# Holding a Strand Edge and a Proline: A Nanobody Against a Thioesterase-Like Protein

The target was the fluoroacetyl-CoA-specific thioesterase-like domain-containing protein, and the binder was a nanobody. The site posed a mixed chemical problem. One part was a strand, offering backbone groups that want hydrogen-bonding partners. Beside it lay a helix with a positive lysine and a nonpolar patch around a proline. A binder had to satisfy polar backbone, positive charge and greasy surface all at once.

Target sequence: MSLEIGTKATIDYKVLNKDLAANLQISKDDAFPEVFATARMVALMECSAAKMMLPLLKDGELSVGVEVNIKHLAPTLEGDTAISTATFVGMEGKLFKFEIEVVDSGGVIGNGTHTRAIVSNERLMNGAKKRVEK

Starting nanobody sequence: DVQLQESGGGLVQAGGSLRLSCAASGSISSLFEMGWWRQAPGKEREFVARIYVNGKTNLADSVKGRFTISIDSAENTLALQMNRLKPEDTAVYYCFADGARNYWGQGTQVTVSS

Predicted complex (target, then binder):
Amino acid sequence: MSLEIGTKATIDYKVLNKDLAANLQISKDDAFPEVFATARMVALMECSAAKMMLPLLKDGELSVGVEVNIKHLAPTLEGDTAISTATFVGMEGKLFKFEIEVVDSGGVIGNGTHTRAIVSNERLMNGAKKRVEK
Amino acid sequence: DVQLQESGGGLVQAGGSLRLSCAASGSISSLFEMGWWRQAPGKEREFVARIYVNGKTNLADSVKGRFTISIDSAENTLALQMNRLKPEDTAVYYCFADGARNYWGQGTQVTVSS
């Protein structure tokens, strides 16, 4: 049985030092503030949607993100709790569509839409290897 | 909003059984899962069992084979059947629901004497 439209799931997540933008450097010159990173808020949002797909997965299957379209509206400090709530809003073909809102102790900090697919882990990993073979 | 009320806790000898119940009321149509968590003194609250809206269940490894989770969807009542109880199962057991927020019951004490 698939998800019904309007089903919601929530994750309460304490923001840790590892989640701060200041700690997400790609180059040596990157300098970002000591607040909850947008990339980490996106990860939390993905996890709240993926949580809803867990009971739908067969052995060897995982869900993967296909589209993320979000706004990060307010900064959150280390130690505060970010609360992500996903709502299932329907299917687009085989893709699962979600609306997601994140709040902290001060209110809404982000929102947006997210789309996920079910994949075979083995086929996904094999395909990734094949993409780069000559 | 969702309200959760546990019942069925108490004192039992090791090897015995208890059945916990949780009545759910309010805005329950959007819930994704219901379940049980427990907290022993001085420890973090830990997962025990869950049942998803599609009927699929998960149990913590420490209780697999001993505990069974079920739901009466007509009465919106979650149950935890606990068999072969051990002193290590002593804790406050909380009914949990996930939906528009995380919802928690007040907890019911389970004490397993050796």
């Amino acid at each position: 049985m698939s998800l019904e439209i309007g089903t919601k799931a929530t994750i309460d997540y304490k923001v840790l030092n590892k989640d701060l933008a200041a700690n997400l450097q790609i180059s040596k010159d990157d300098a970002f503030p000591e607040v909850f990173a947008t990339a980490r808020m996106v990860a939390l949002m993905e996890c709240s949607a993926a949580k809803m797909m867990l009971p739908l997965l067969k052995d060897g299957e995982l869900s993967v993100g296909v589209e993320v379209n979000i706004k990060h509206l307010a900064p959150t400090l280390e130690g505060d709790t970010a609360i992500s709530t996903a709502t299932f809003v329907g299917m687009e073909g085989k893709l699962f569509k979600f609306e997601i809102e994140v709040v902290d102790s001060g209110g809404v900090i982000g929102n947006g839409t997210h789309t996920r697919a079910i994949v075979s882990n083995e086929r996904l990993m094999n395909g990734a290897k094949k993409r780069v073979e000559k | 909003d969702v309200q959760l009320q546990e019942s069925g806790g108490g004192l039992v000898q090791a090897g015995g059984s208890l059945r916990l119940s949780c009545a759910a009321s309010g805005s329950i149509s959007s819930l994704f899962e219901m379940g049980w968590w427990r907290q022993a003194p001085g420890k973090e609250r830990e997962f025990v069992a869950r049942i998803y809206v599609n009927g699929k269940t998960n149990l913590a490894d420490s209780v697999k084979g001993r505990f069974t989770i079920s739901i009466d969807s007509a009465e919106n009542t979650l149950a935890l059947q606990m068999n072969r109880l051990k002193p290590e199962d002593t804790a406050v057991y909380y009914c949990f629901a996930d939906g528009a927020r995380n919802y928690w019951g007040q907890g019911t004490q389970v004490t397993v004497s050796s």

Both the structures and the effects of mutations were computed, never measured, so whether any of these designs really binds is unknown.

In the starting model, three binder loops shared the work. In CDR1, Ser30 paired backbone to backbone with target Lys8, and Phe32 lay across target Thr7, Ala9, Lys51, Met52 and Pro55. In CDR2, Tyr52, Asn54 and Lys56 gathered around target Pro55. In CDR3, residues 98 to 102 followed the target strand from Lys8 to Asp12. This was the first parent, and each mutant was compared with the parent of its moment.

## Asp98 to Gln

Asp98, in CDR3, was the binder's negative charge at the site. It formed a salt bridge with target Lys51, its side chain hydrogen-bonded to the backbone of target Thr10, and it rested against target Ala9. Gln is similar in size and still polar, but uncharged.

The Asp98 to Gln mutant's affinity for the target was estimated to be far lower than the parent's, and the parent stayed. The modelling no longer gave a trustworthy arrangement of the two proteins, so there were no new contacts to read. The likely reason is the lost charge, since Gln cannot form a salt bridge with Lys51.

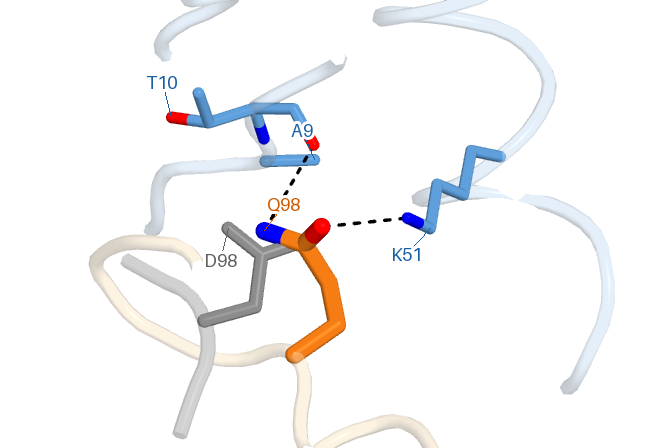
Asp98 to Gln, with the old side chain in gray, the new one in orange and target residues Ala9, Thr10 and Lys51 in blue. Dashes in these pictures mark polar contacts in a single prediction; some don't hold up in repeat predictions, and the text doesn't count them.

## Lys56 to Leu

Lys56, in CDR2, lay against target Pro55. The mutation to Leu exchanged a long, charged chain for a shorter, purely nonpolar one.

For complex formation with the target, the predicted consequence of Lys56 to Leu was a large loss, and the parent was kept. Again no reliable complex emerged. A nonpolar residue beside a proline sounds reasonable, and the contacts do not say why this one failed.

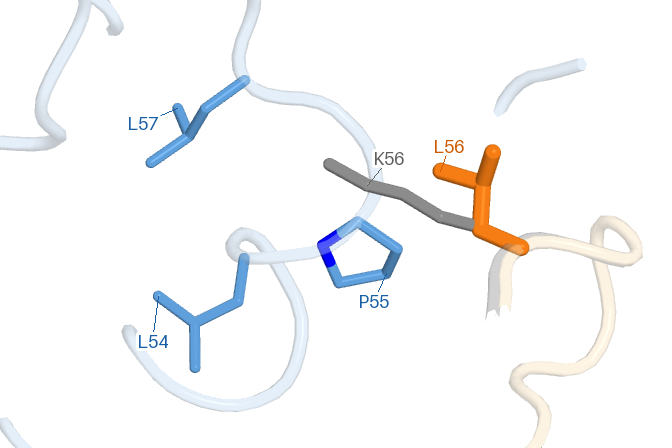
Lys56 to Leu, laid onto the parent's pose, with target residues Leu54, Pro55 and Leu57.

## Arg101 to Asn

Arg101 sat in CDR3 but made only marginal contact with target Thr10. Asn is shorter and carries no charge.

Once Arg101 to Asn was introduced, the binder became a much weaker one by prediction, and the parent was unchanged. The model could not place the mutant with confidence. So slight a contact does not explain so large an effect, and the cause stayed open.

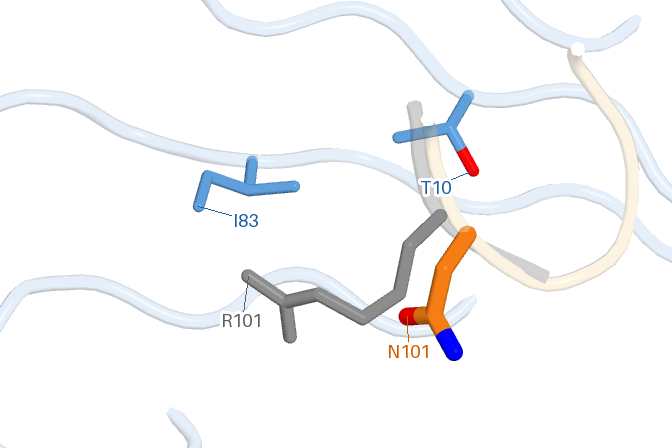
Arg101 to Asn, laid onto the parent's pose, with target residues Thr10 and Ile83.

## Ser30 to Tyr

Ser30, in CDR1, met the target through its backbone, which hydrogen-bonded to the backbone of target Lys8. The mutation to Tyr kept a backbone there but added a large aromatic ring.

With Ser30 to Tyr in place, the target was predicted to be engaged far worse than by the parent, which therefore remained. No dependable pose was found. Perhaps the ring was too bulky for a place where the backbones ran so close.

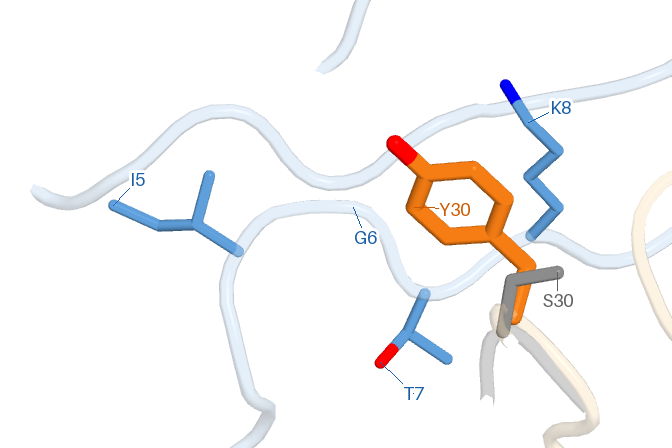
Ser30 to Tyr, laid onto the parent's pose, with target residues Ile5, Gly6, Thr7 and Lys8.

## Lys56 to Arg with Ala100 to Asn

Here two loops changed together. Lys56 lay against target Pro55. Ala100, in CDR3, touched target Lys8 with its side chain, while its backbone hydrogen-bonded to target Thr10. Arg preserved the positive charge at 56, and Asn brought a larger, polar side chain to 100.

The predicted binding call for Lys56 to Arg plus Ala100 to Asn was strongly weakened relative to the parent, which stayed in place. The pair left no interface that could be read with confidence. Extra size at either position may have been the trouble, but the two mutations were not separated.

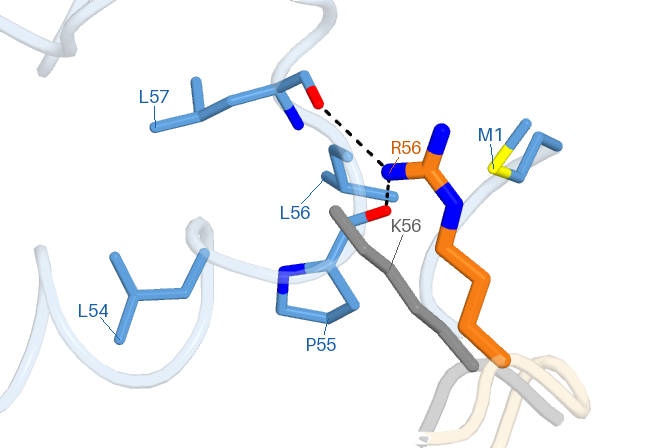
Lys56 to Arg, with target residues Met1, Leu54, Pro55, Leu56 and Leu57.

## Lys56 to Val

Position 56 came up again, with Lys still resting on target Pro55. Val is compact, nonpolar and smaller than Leu.

The Lys56 to Val mutant's affinity was estimated to be higher than the parent's, so it became the new parent. Val56 still lay against Pro55. A small nonpolar side chain may suit the proline, with Leu simply too large, but the contact itself looked the same as before and does not prove it.

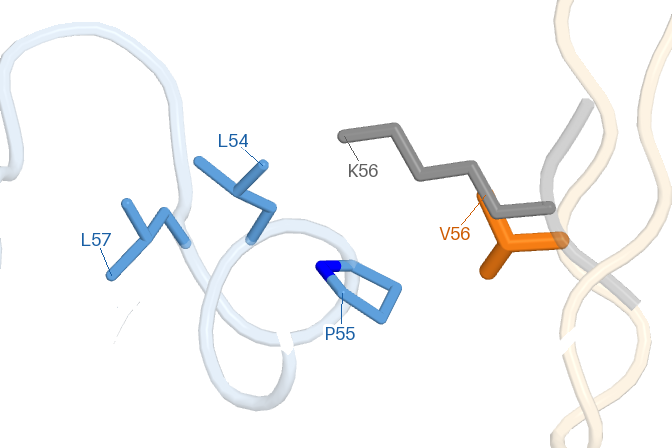
Lys56 to Val, with target residues Leu54, Pro55 and Leu57.

## Asn54 to Ile

In the new parent, Asn54 of CDR2 only grazed target Met1, Pro55 and Leu56. In the starting model its side chain had hydrogen-bonded to the backbone of Pro55. Ile is nonpolar and cannot make such a bond.

The predicted consequence of Asn54 to Ile for complex formation was a severe loss, and the Val56 parent was retained. The complex could no longer be modelled reliably. Losing the polar group is a plausible cause, though the parent's light contacts make it a tentative one.

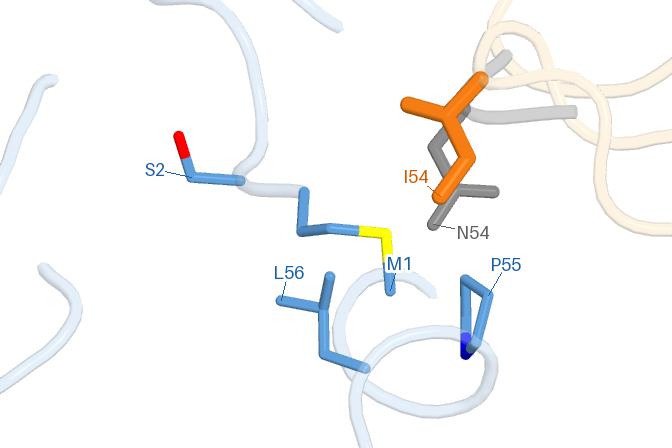
Asn54 to Ile, laid onto the parent's pose, with target residues Met1, Ser2, Pro55 and Leu56.

## Asp98 to Arg with Gly99 to Ser

Asp98 still held its salt bridge with target Lys51, its side-chain bond to the Thr10 backbone and its contact with Ala9. Next to it, the backbone of Gly99 hydrogen-bonded to target Thr10. This double mutation reversed the charge at 98 and gave 99 a side chain.

With both mutations in, the binder became, by prediction, a far weaker one, and the parent did not change. No credible pose survived. Arg would have brought positive charge towards positive Lys51, which probably hurt, but the share owed to Ser99 is unknown.

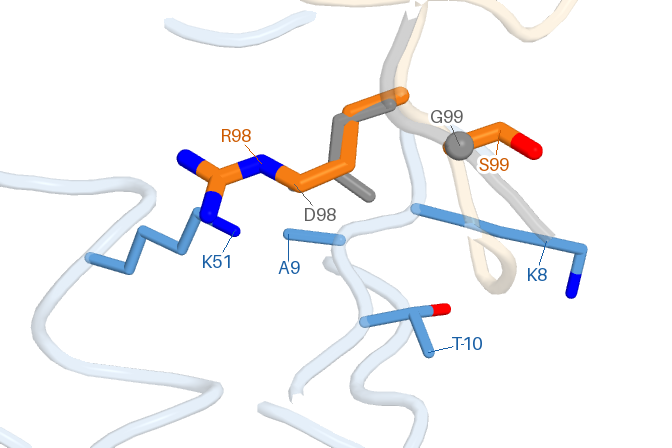
Asp98 to Arg and Gly99 to Ser, laid onto the parent's pose, with target residues Lys8, Ala9, Thr10 and Lys51.

## Asn102 to His

Asn102, near the end of CDR3, had only faint contact with target Thr10 and Asp12. His is larger and aromatic, yet can still hydrogen-bond.

With Asn102 to His in place, the target was predicted to be engaged better than by the parent, and this mutant was carried forward. The His102 side chain hydrogen-bonded to the backbone of Thr10 and lay against that residue. The larger ring probably filled space that Asn had left underused.

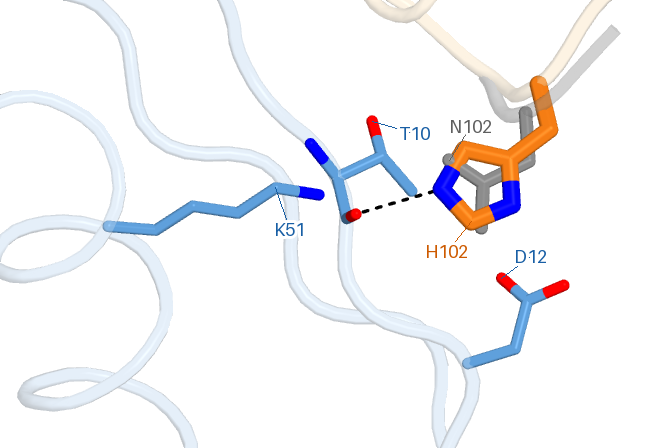
Asn102 to His, with target residues Thr10, Asp12 and Lys51.

## Val53 to Gln with Val56 to Lys

Two CDR2 positions changed at once. Val53 just brushed target Leu3, and Val56 rested on target Pro55. Gln brought a polar side chain to 53, and Lys restored the starting residue at 56.

The predicted binding call was improved relative to the parent, and the double mutant took its place. Gln53 hydrogen-bonded to Thr7 and to the backbone of Glu4, and touched both residues. Lys56 hydrogen-bonded to the Pro55 backbone while still resting on that proline. Ser30 lost a contact with Lys8. Two polar side chains had found partners that Val could not use, although the contribution of each was not isolated.

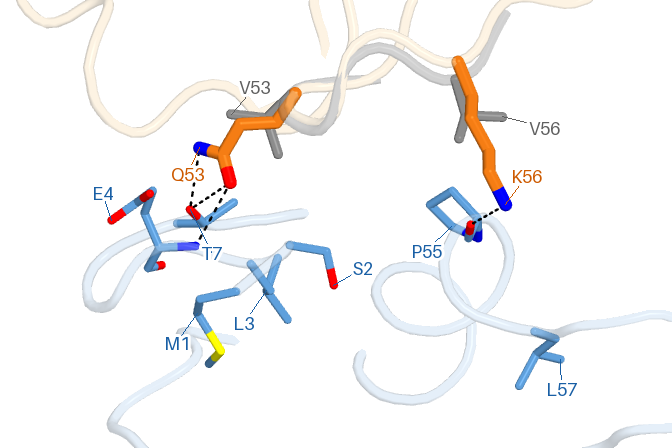
Val53 to Gln and Val56 to Lys, with target residues Met1, Ser2, Leu3, Glu4, Thr7, Pro55 and Leu57.

## Gly99 to Val

Gly99 offered the target only its backbone, hydrogen-bonded to Thr10. Val keeps a backbone but adds a branched side chain.

The Gly99 to Val mutant's affinity was estimated to be far below the parent's, so the parent held. The modelled complex lost all confidence. The added bulk probably did not fit so near the strand.

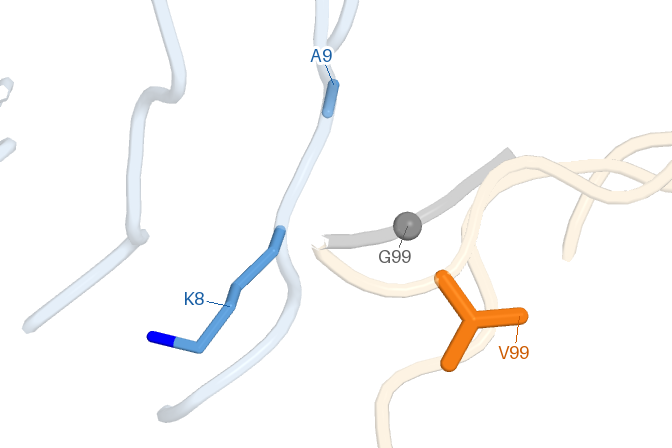
Gly99 to Val, with target residues Lys8 and Ala9.

## Lys56 to Asp

Lys56 now both hydrogen-bonded to the Pro55 backbone and lay against the proline. Asp is shorter and negatively charged.

For complex formation, Lys56 to Asp was predicted to bring a loss, and the parent was kept. Asp56 scarcely reached Pro55, and neighboring Asn54 also lost its hydrogen bond to that residue's backbone. The shorter side chain was probably unable to span the gap.

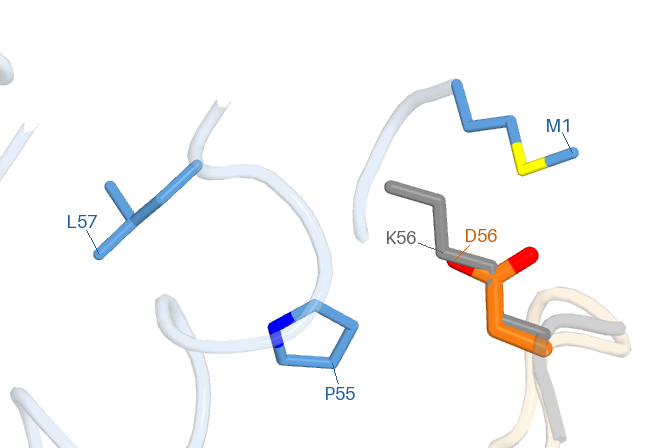
Lys56 to Asp, with target residues Met1, Pro55 and Leu57.

## Ala100 to Gly with Arg101 to Tyr

Ala100 now hydrogen-bonded through its backbone to target Thr10 and Thr85, while Arg101 still made only slight contact with Thr10. Gly removed the small side chain at 100, and Tyr put an aromatic ring at 101.

This double mutant was predicted to be a weaker binder, and the parent remained. Gly100 paired backbone to backbone with Lys8 instead, Tyr101 touched Thr10 no more than Arg had, and Gly99 lost its bond to Thr10. Gly's flexibility may have let the loop shift, but the two mutations cannot be told apart.

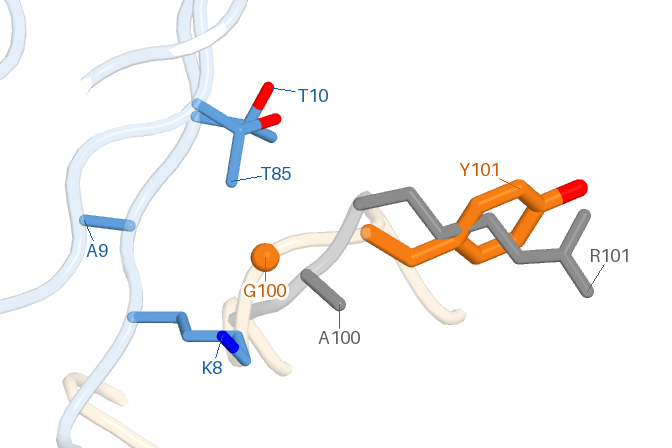
Ala100 to Gly and Arg101 to Tyr, with target residues Lys8, Ala9, Thr10 and Thr85.

## Gln53 to Tyr

Gln53 hydrogen-bonded to target Thr7 and the Glu4 backbone, and touched both residues. Tyr is bulkier and aromatic, but keeps a polar group.

With Gln53 to Tyr in place, the target was predicted to be engaged about as well as by the parent, and Gln53 was kept. Tyr53 settled on Ser2, Leu3 and Pro55 and hydrogen-bonded to the Met52 backbone. Phe32 gained a backbone pairing with Lys8 but lost its contact with Thr7, and Asp98 lost Ala9. Gains and losses seem to have roughly balanced.

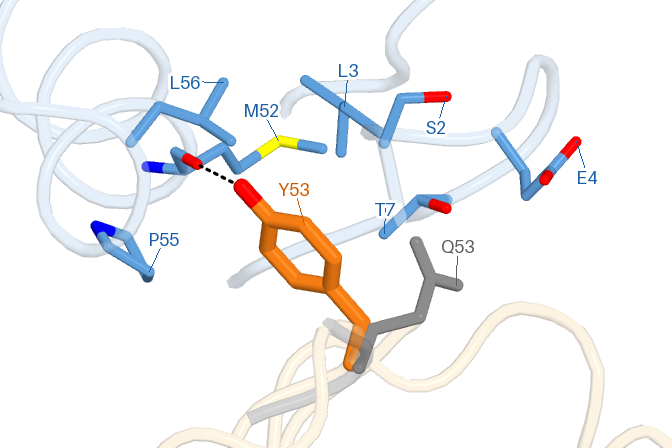
Gln53 to Tyr, with target residues Ser2, Leu3, Glu4, Thr7, Met52, Pro55 and Leu56.

## Ala100 to Leu

Ala100 held Thr10 and Thr85 through its backbone. Leu leaves that backbone in place and extends the nonpolar side chain.

The predicted binding call was weakened relative to the parent, which stayed. Leu100 kept both backbone bonds and even added contact with Lys8, so the contacts do not account for the loss. Its extra bulk may have carried a cost they do not show.

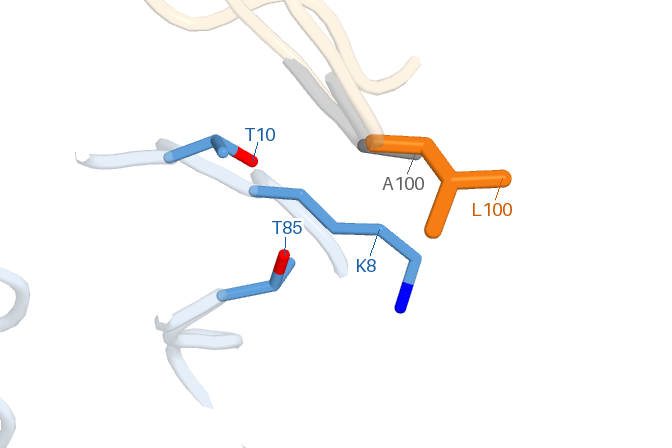
Ala100 to Leu, with target residues Lys8, Thr10 and Thr85.

## His102 to Thr

His102 hydrogen-bonded to the Thr10 backbone and lay against that residue. Thr is also polar, but smaller and without a ring.

The His102 to Thr mutant's affinity was estimated to be far lower than the parent's, and the parent was retained. Thr102 made only passing contact with Thr10, and Asp98 lost its contact with Ala9. The small side chain probably could not reach as His did.

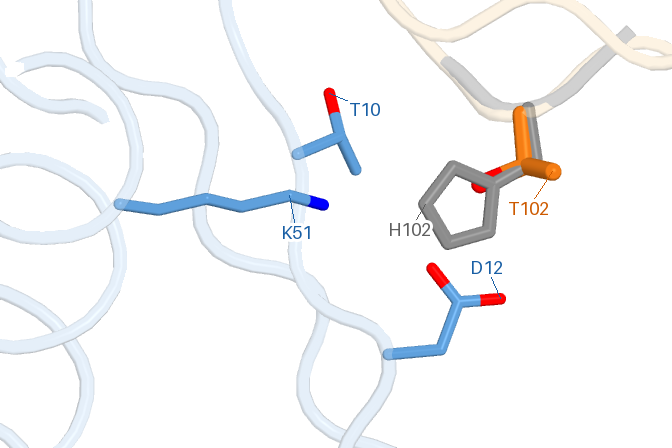
His102 to Thr, with target residues Thr10, Asp12 and Lys51.

## The design that remained

The best design was the parent carrying Gln53 and His102, with position 56 back to its original Lys. It was predicted to be far better than the start, with a confidently modelled interface.

Final nanobody sequence: DVQLQESGGGLVQAGGSLRLSCAASGSISSLFEMGWWRQAPGKEREFVARIYQNGKTNLADSVKGRFTISIDSAENTLALQMNRLKPEDTAVYYCFADGARHYWGQGTQVTVSS

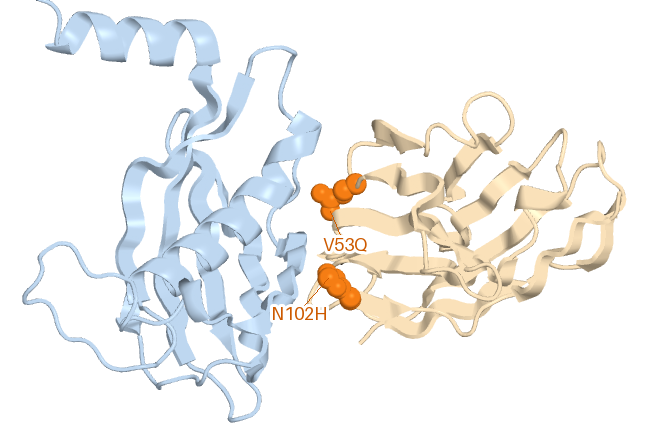
The whole final complex, with the target in pale blue, the binder in pale orange and the side chains that differ from the start as orange spheres.

## What this target wants from a binder

Along the target strand, the predictions favored an acid at binder position 98, facing Lys51. Neutral Gln failed there, and so did Arg, though Arg came with a second change. Position 99 favored Gly, since Val alone was heavily penalized. Position 100 favored small Ala: Leu was worse, while Asn and Gly also lost, but only in combinations. Position 102 favored His, with its ring and its hydrogen bond to Thr10, over Asn and Thr.

Around Pro55, position 54 favored polar Asn over Ile. Position 53 accepted Gln or Tyr about equally, so a side chain that both touches and hydrogen-bonds seems to be what counts. Position 56 depended on its surroundings: Val beat Lys early on, yet Lys returned in a better pair. Leu and Asp lost there, as did Arg in a combination.

In CDR1, Ser30 favored staying small. Phe32 and Tyr52 made broad or nonpolar contacts but were never varied, so their importance is only inferred. Arg101 is a caution, because replacing it with Asn was costly although it scarcely met the target.

Overall, the predictions favored keeping the negative charge opposite Lys51, keeping bulk away from the tight backbone pairings, and using side chains long enough to hydrogen-bond with the target's backbone.